User: The target is a tetratricopeptide repeat protein from an Acidobacteriota bacterium: MSSRIETLRSFLEASPDDCFVRYGLAQEHVKAGADEAAIEEFQRILAIDPTYQAAYYHAGRAHQRLGQNSAAGDVFERGIEMSVTNGDPHARSELEAALAELPSSN

The starting binder is a nanobody: QVQLVESGGGLVQSGDSLRLSCTASGRTLSNSIVGWYRQAPGKRRELVADITRDDYTVYADSVKGRFTISRDNTKDTVYLQMNSLKPEDTAVYYCNALIRSSLEDYWGKGTQVTVSS

This is the structural model for those sequences.
């Protein structure tokens, strides 16, 4: 039986730099509880297109679910910087709230 | 608020055909990833057919050769053509879409397909 993960992986073999489809694949991994695989896909998205705003929030939340609070904070902060570049105040607000939820690093 | 709306379900006889439609309110399905799922009573919801932004399609083994997913961007509609229906195809059929513009996935409320022997 086919799954959406298999569908999207097959598409990406022919079109490996399609960030929207890769975002879909990352989100399928999140739904399956495969946060490490999701982070790998979000990282690939950001290597291809660093302006892909949604990837910062979702990568950070995946790190957070894995208990990786330092990595979550780092990617949320980079997302906040990018939200200024992109002119995206909704993304900025969402990322600032997510960053504030993290435990103090000191 | 995006709502996906399915239509075209009904009661049919074994061997009949039906065509399901999925549309989105408030957003376009263009360049979206869209799939048809089904859930029979007491069973898990299963992927039936999926279509990517470039109209690449994938089907569950149980429906290959009988069902066809397609997209008409001029009508902003995704179809599931269901031929040679069997009682085993009886289920609620759901549309799911990862909408390109919102980067969120949405589910329709479903449409019942009942195939009598």
């Amino acid at each position: 039986m086919s799954s959406r993960i298999e569908t999207l992986r097959s598409f990406l073999e022919a079109s490996p730099d399609d960030c929207f489809v890769r975002y879909g694949l990352a989100q399928e991994h999140v739904k399956a509880g495969a946060d490490e695989a999701a982070i790998e896909e979000f990282q690939r998205i950001l290597a291809i297109d660093p302006t892909y705003q949604a990837a910062y929030y979702h990568a950070g939340r995946a790190h957070q679910r894995l208990g990786q609070n330092s990595a979550a904070g780092d990617v949320f902060e980079r997302g906040i910087e990018m939200s200024v570049t992109n002119g995206d105040p909704h993304a900025r607000s969402e990322l600032e709230a997510a960053l504030a939820e993290l435990p103090s690093s000191n | 608020q995006v709502q996906l709306v399915e239509s075209g379900g009904g009661l049919v006889q074994s061997g009949d055909s039906l065509r399901l439609s999925c549309t989105a309110s408030g957003r376009t399905l263009s360049n979206s990833i869209v799939g048809w799922y089904r859930q029979a009573p007491g069973k898990r919801r299963e992927l039936v057919a999926d279509i990517t932004r470039d109209d690449y399609t994938v089907y569950a083994d149980s429906v290959k050769g009988r069902f066809t997913i397609s997209r008409d961007n001029t009508k902003d509609t995704v179809y599931l053509q269901m031929n040679s229906l069997k009682p085993e195809d009886t289920a609620v059929y759901y549309c799911n879409a990862l909408i390109r513009s919102s980067l969120e996935d949405y589910w329709g409320k479903g449409t019942q397909v009942t195939v009598s022997s």

Where do they meet?

Advisor: On a mostly helical face of the target. Its L8, F11, F20, V21 and Y23 offer nonpolar surface, while its R4, D18 and K31 form salt bridges with binder D50, R53 and D105, respectively. Numbering runs sequentially along each chain, with no antibody scheme. All structures and binding effects here are computed, not measured.

User: Is T52→L in CDR2 expected to increase the binder's affinity?

Advisor: No; essentially no change is expected. Threonine touches target F11, and the larger leucine also reaches T7 and L8. Binder I33, however, loses target R4 and L8, which may cancel the gain. The starting design remains the running best.

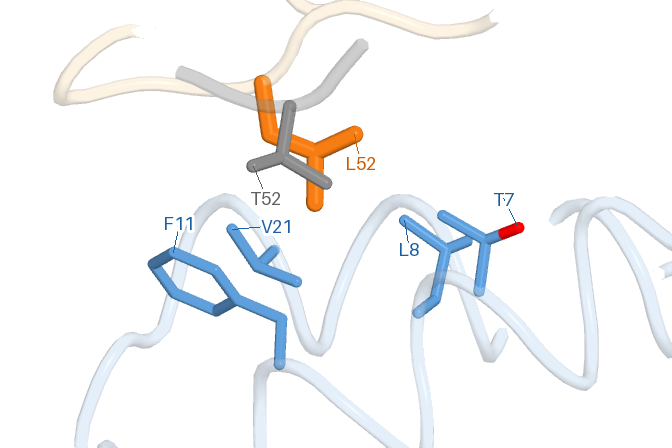
T52→L beside target T7, L8, F11 and V21, with the old side chain gray, the new one orange and target residues blue. Only one of the repeated predictions is pictured each time, with dashes for its possible hydrogen bonds; the text counts only contacts that most of the models share.

User: How would V58→A in CDR2 change the interaction?

Advisor: It is predicted to strengthen it. Alanine keeps valine's contact with target T7, while binder L47 gains target R4 and binder D54 eases off target F11. A smaller side chain may let the surfaces settle together. This becomes the running best.

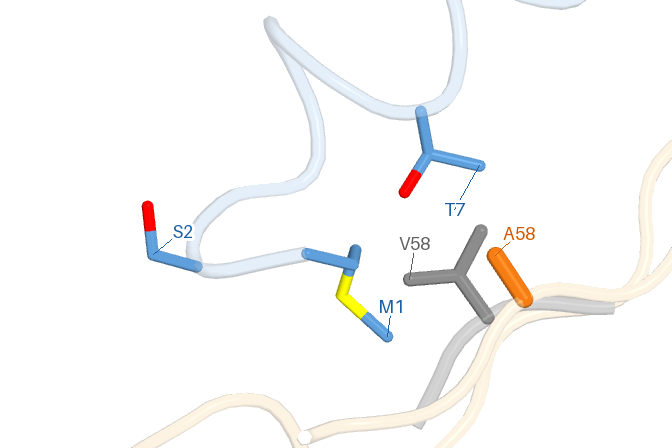
V58→A with target M1, S2 and T7.

User: Would you expect L98→Y in CDR3 to loosen the binder's hold?

Advisor: Yes, the predicted hold loosens, so leucine stays. It rests against target F20 and Y23, whereas tyrosine leaves Y23, reaches R4, G24 and Q27, and hydrogen-bonds to E28 and K31. Those bonds may not repay the cost of taking polar groups out of water.

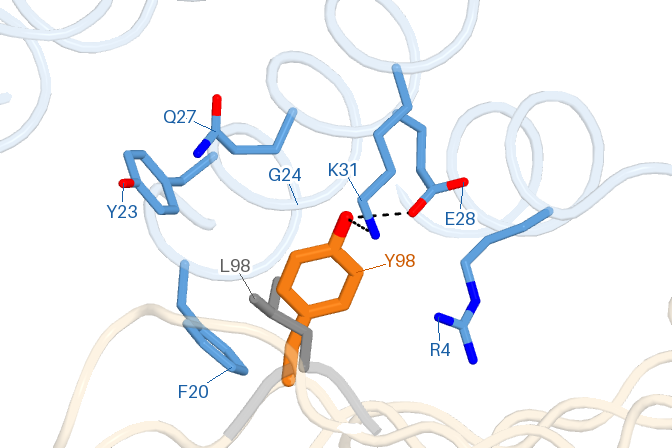
L98→Y among target R4, F20, Y23, E28 and K31.

User: Is the variant with D54→L in CDR2 and L98→K worse at binding than the running best?

Advisor: Yes, it is predicted to be far worse and is discarded. Beforehand, D54 only grazes target F11, while L98 covers target F20 and Y23. A charge beside those rings could be costly, but the variant has no reliable pose and neither replacement is isolated.

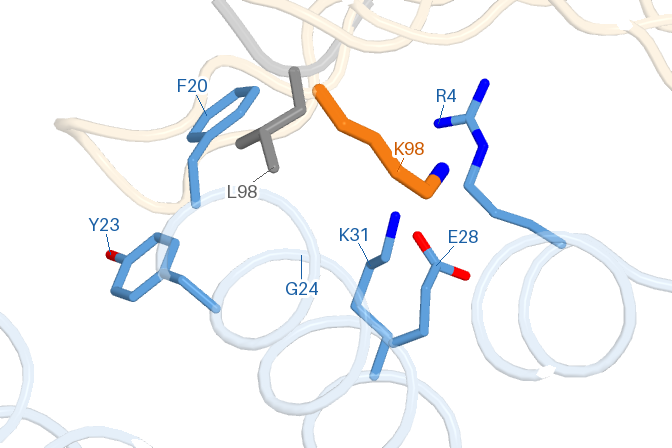
L98→K laid onto the earlier design's pose, near target F20, Y23, E28 and K31.

User: Is L103→I in CDR3 expected to increase affinity?

Advisor: No; a large decrease is expected, so L103 stays. Leucine fits against target F20, Y23 and Y52. Isoleucine keeps the backbone hydrogen bond to Y23 and adds others, but lies against target Y57 and H58 instead. Both are hydrophobic, so shape probably matters: isoleucine branches closer to the backbone.

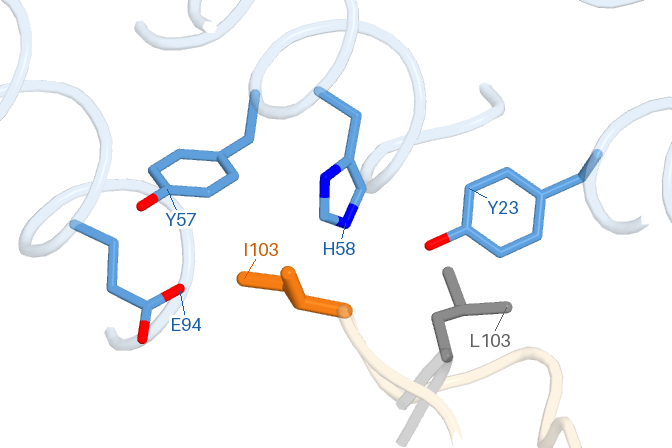
L103→I with the old binder laid onto the new pose, near target Y23, Y57 and H58.

User: How would D50→G in CDR2 with R100→L in CDR3 change the interaction?

Advisor: It would greatly weaken the predicted interaction, and both are dropped. No dependable pose emerges. Glycine cannot make D50's salt bridge to target R4, a plausible cause, though replacing R100, which lies on target F20, may also contribute.

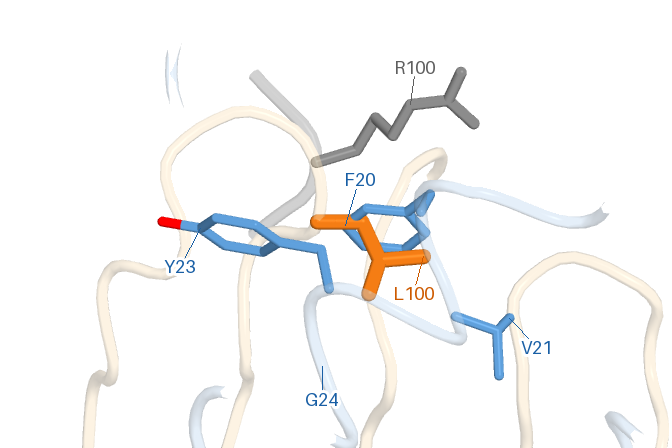
R100→L laid onto the earlier design's pose, near target F20, V21 and Y23.

User: Would you expect I33→R in CDR1, with D50→S, T52→R and L103→D, to loosen the hold?

Advisor: Yes, it is predicted to loosen sharply, so none is kept. The variant cannot be placed with confidence. It removes the acid paired with target R4, puts a positive charge where binder I33 meets R4, L8 and F20, and puts an acid where binder L103 meets aromatic rings. Any of these could hurt.

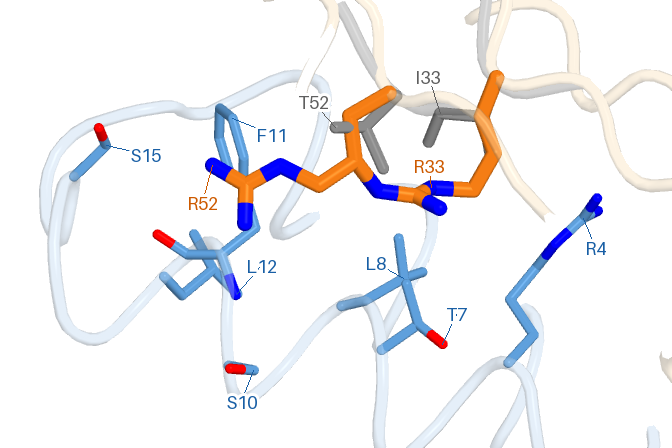
I33→R and T52→R laid onto the earlier design's pose, near target R4, T7, L8 and F11.

User: Is the variant with R53→Y in CDR2 and L103→V worse at binding than the running best?

Advisor: Yes, it is computed to be far worse and is set aside. Tyrosine trades the salt bridge to target D18 for a hydrogen bond. Valine leaves leucine's aromatic partners for target H58. Its resemblance to isoleucine makes position 103 the likelier cause, without excluding position 53.

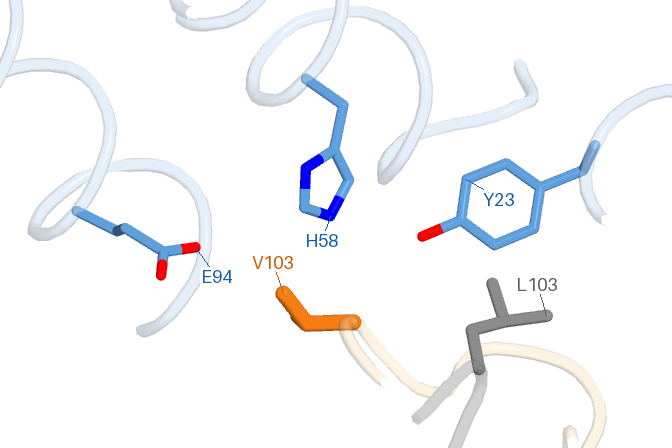
L103→V with the old binder laid onto the new pose, near target Y23, H58 and E94.

User: Is S32→Y in CDR1 expected to increase affinity?

Advisor: No; a decrease is expected, and serine stays. Either residue merely brushes target F20, so local contacts do not explain it. The binder shifts, gaining contacts with target T7 while its I33 loses target R4 and its R53 loses target V21.

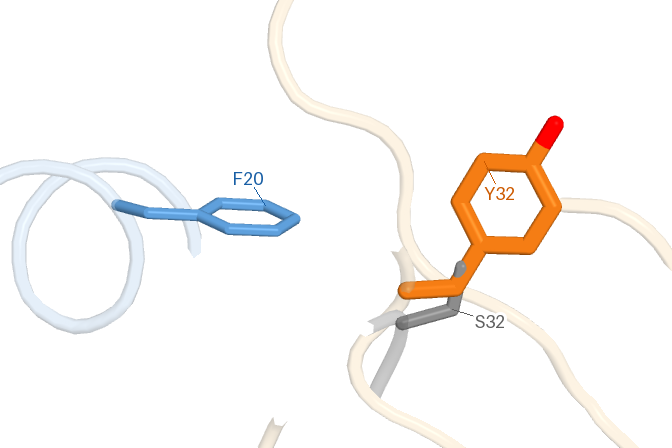
S32→Y beside target F20.

User: How would R53→Q with R100→K change the interaction?

Advisor: It would strengthen the modelled interaction, giving a new running best. Glutamine hydrogen-bonds to target D18 in place of the salt bridge and moves from F11 and V21 to F20. Lysine keeps arginine's contact with F20, and binder D50 gains a hydrogen bond to target T7. The D18 salt bridge appears dispensable, though neither replacement can take sole credit.

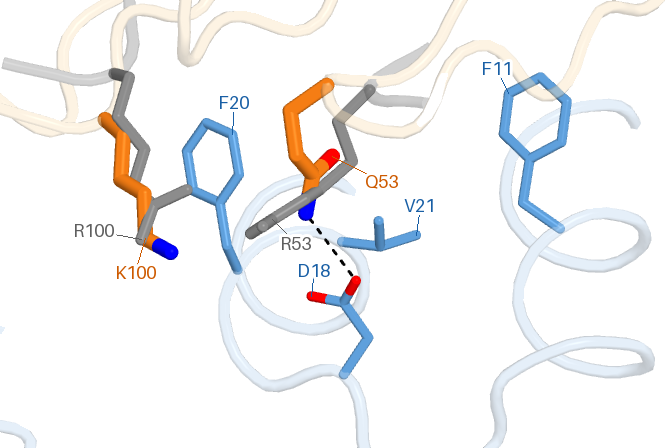
R53→Q and R100→K with target F11, D18, F20 and V21.

User: Would you expect S30→I in CDR1, with Q53→R, A58→D and K100→R, to loosen the hold?

Advisor: Yes, the predicted hold loosens greatly, and all are dropped. Two replacements undo the previous gain, although the salt bridge to target D18 returns. Position 30 makes no lasting contact either way. Aspartate 58 hydrogen-bonds to target T7 but loses alanine's contact with F11, and the pose shifts. A charge may fit poorly there.

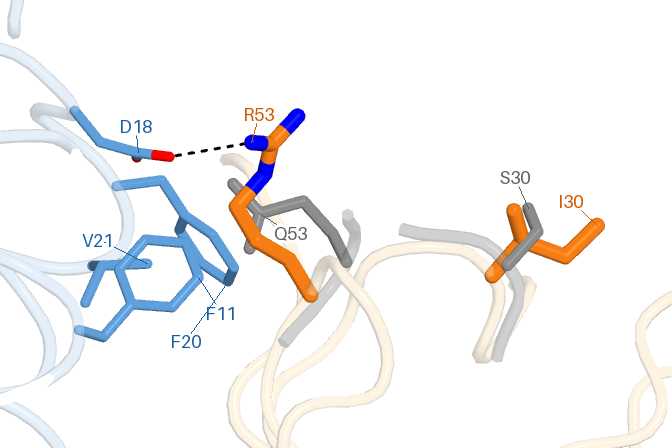
Q53→R and S30→I, with target F11, D18, F20 and V21.

User: Is the variant with I33→Y and G35→D in CDR1, plus N96→E and K100→W in CDR3, worse at binding than the running best?

Advisor: Yes, it is predicted to be far worse and is not kept. In the running best, I33 sits against target L8, F20 and V21, N96 hydrogen-bonds to target R4, and G35 skims it. Acids near R4 might seem attractive, but all four replacements add bulk. Without a trustworthy pose, crowding is only a guess.

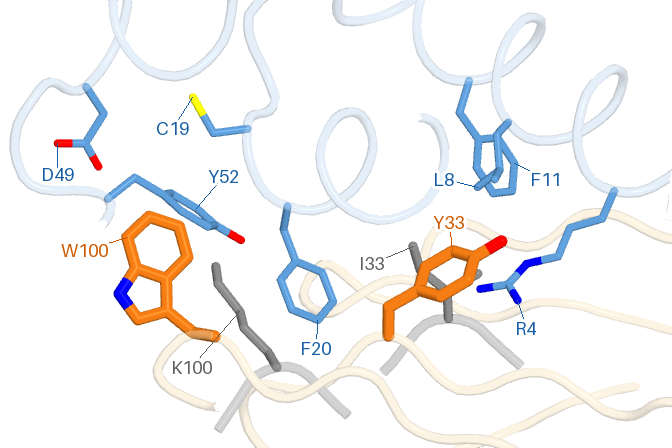
I33→Y and K100→W with target R4, L8, F11, F20 and Y52.

User: Are T52→L and Y59→H in CDR2, with S102→T and D105→E in CDR3, expected to increase affinity?

Advisor: Yes, an increase is expected, and all four join the running best. Leucine again extends from target F11 to T7 and L8. Histidine grazes target M1, threonine makes no steady contact, and glutamate keeps the salt bridge to target K31 despite nearing the like-charged E28. T52→L alone is about neutral in the starting design, so the gain may depend on its companions or on earlier replacements.

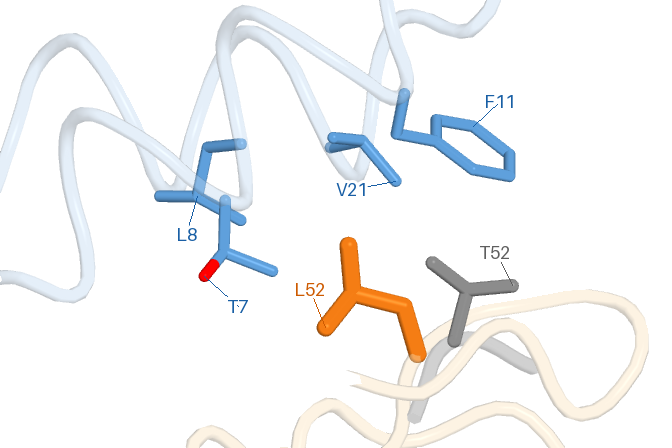
T52→L with target T7, L8, F11 and V21.

User: How would G35→F, L52→Y, Y56→L and L103→G change the interaction?

Advisor: They are predicted to weaken it severely, and none carries forward. The pose shifts as phenylalanine meets target R4 and T7, and binder positions 52 and 56 both leave T7. Glycine 103 retains the backbone bond to target Y23 but has no side chain to set against the rings, probably one part of the loss.

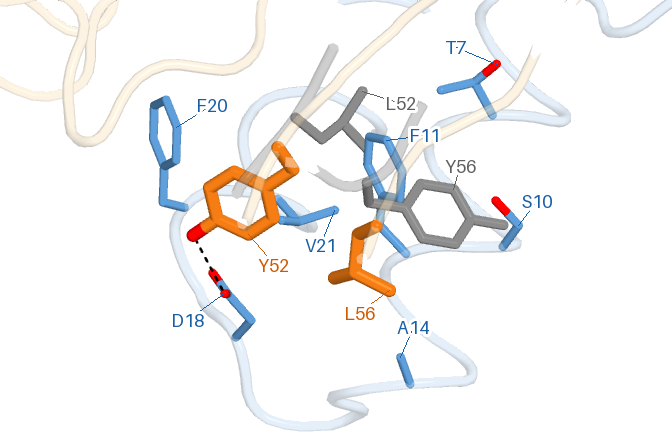
L52→Y and Y56→L with target T7, F11, A14, D18 and F20.

User: Would you expect Y56→H in CDR2 to loosen the hold?

Advisor: No, the predicted hold is about unchanged, and the running best keeps tyrosine. Histidine gives up target T7 but stays against S10 and F11 and adds a hydrogen bond to S10. Either ring seems to serve here.

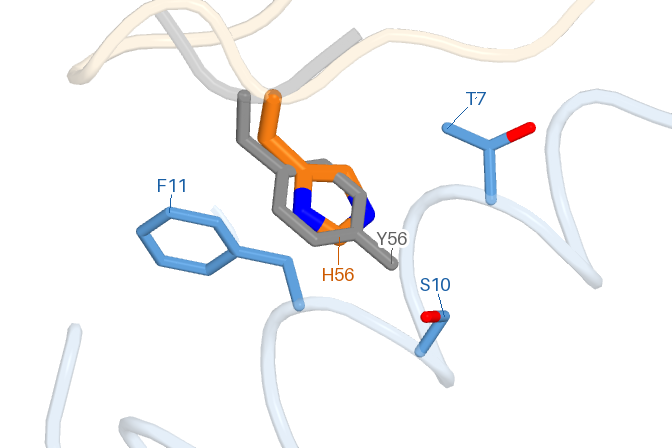
Y56→H with target T7, S10 and F11.

User: Is the variant with S32→R, L52→D, L98→F and I99→F worse at binding than the running best?

Advisor: Yes, it is modelled as far worse and is discarded. Binder S32 and I99 only skim target F20, but L52 covers target T7, L8 and F11, and L98 covers F20 and Y23. Charge at 52 or bulk at 98 could disrupt that fit, though there is no reliable pose to check.

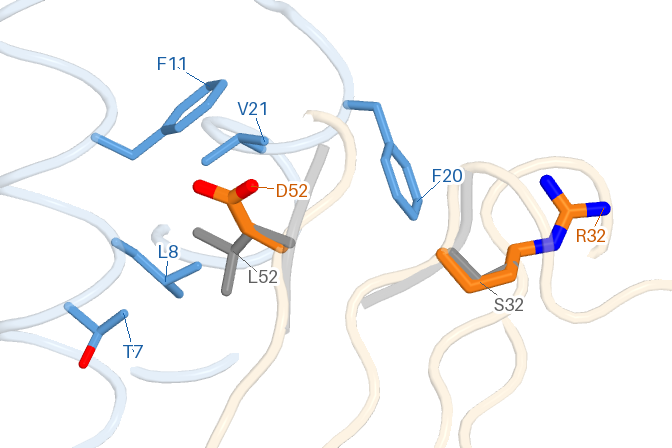
L52→D and S32→R laid onto the earlier design's pose, near target T7, L8, F11 and F20.

User: Is G35→K expected to increase affinity?

Advisor: No; a large decrease is expected, so glycine stays. It lies just within reach of target R4, where lysine would bring both bulk and a like charge. Either could explain the loss, but the variant's placement is uncertain.

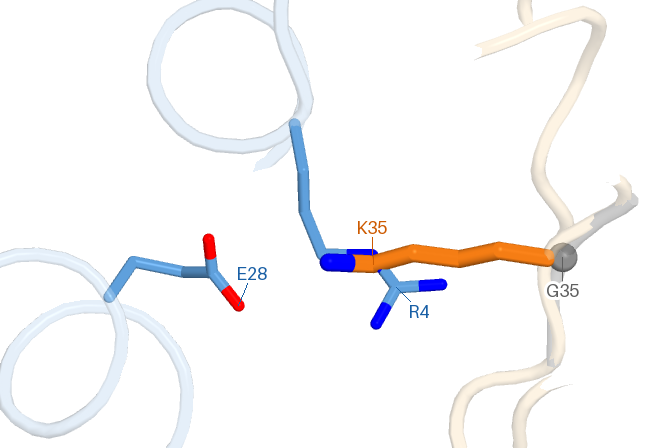
G35→K laid onto the earlier design's pose, near target R4 and E28.

User: Which design comes out best overall?

Advisor: The one carrying T52→L, R53→Q, V58→A, Y59→H, R100→K, S102→T and D105→E. It is predicted to bind far better than the start, with a confidently modelled interface: QVQLVESGGGLVQSGDSLRLSCTASGRTLSNSIVGWYRQAPGKRRELVADILQDDYTAHADSVKGRFTISRDNTKDTVYLQMNSLKPEDTAVYYCNALIKSTLEEYWGKGTQVTVSS

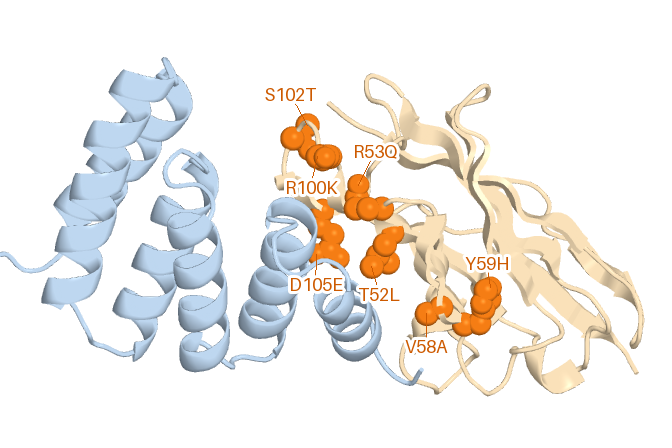
The whole final complex, with the target pale blue, the binder pale orange and side chains that differ from the start as orange spheres.

User: What does this target want from a binder?

Advisor: The predictions favor leucines at binder positions 98 and 103, against target F20 and Y23. Around target R4, they favor keeping the binder's acidic D50, hydrogen-bonding N96, nonpolar I33 and tiny G35, although only position 35 is tested alone. Binder framework residues Y37 and L47 also flank that arginine.

Along the target helix bearing T7 and F11, they favor a small alanine at binder position 58 and accept leucine or threonine at 52 and tyrosine or histidine at 56. Binder Q53 and K100 are preferred as a pair over two arginines, and an acid at 105 maintains the salt bridge to target K31.

They disfavor isoleucine at binder position 103, tyrosine at 32 or 98, and lysine at 35. Less directly, the combined variants argue against removing D50, shrinking L103 or putting charges at the hydrophobic positions 33, 52, 98 and 103.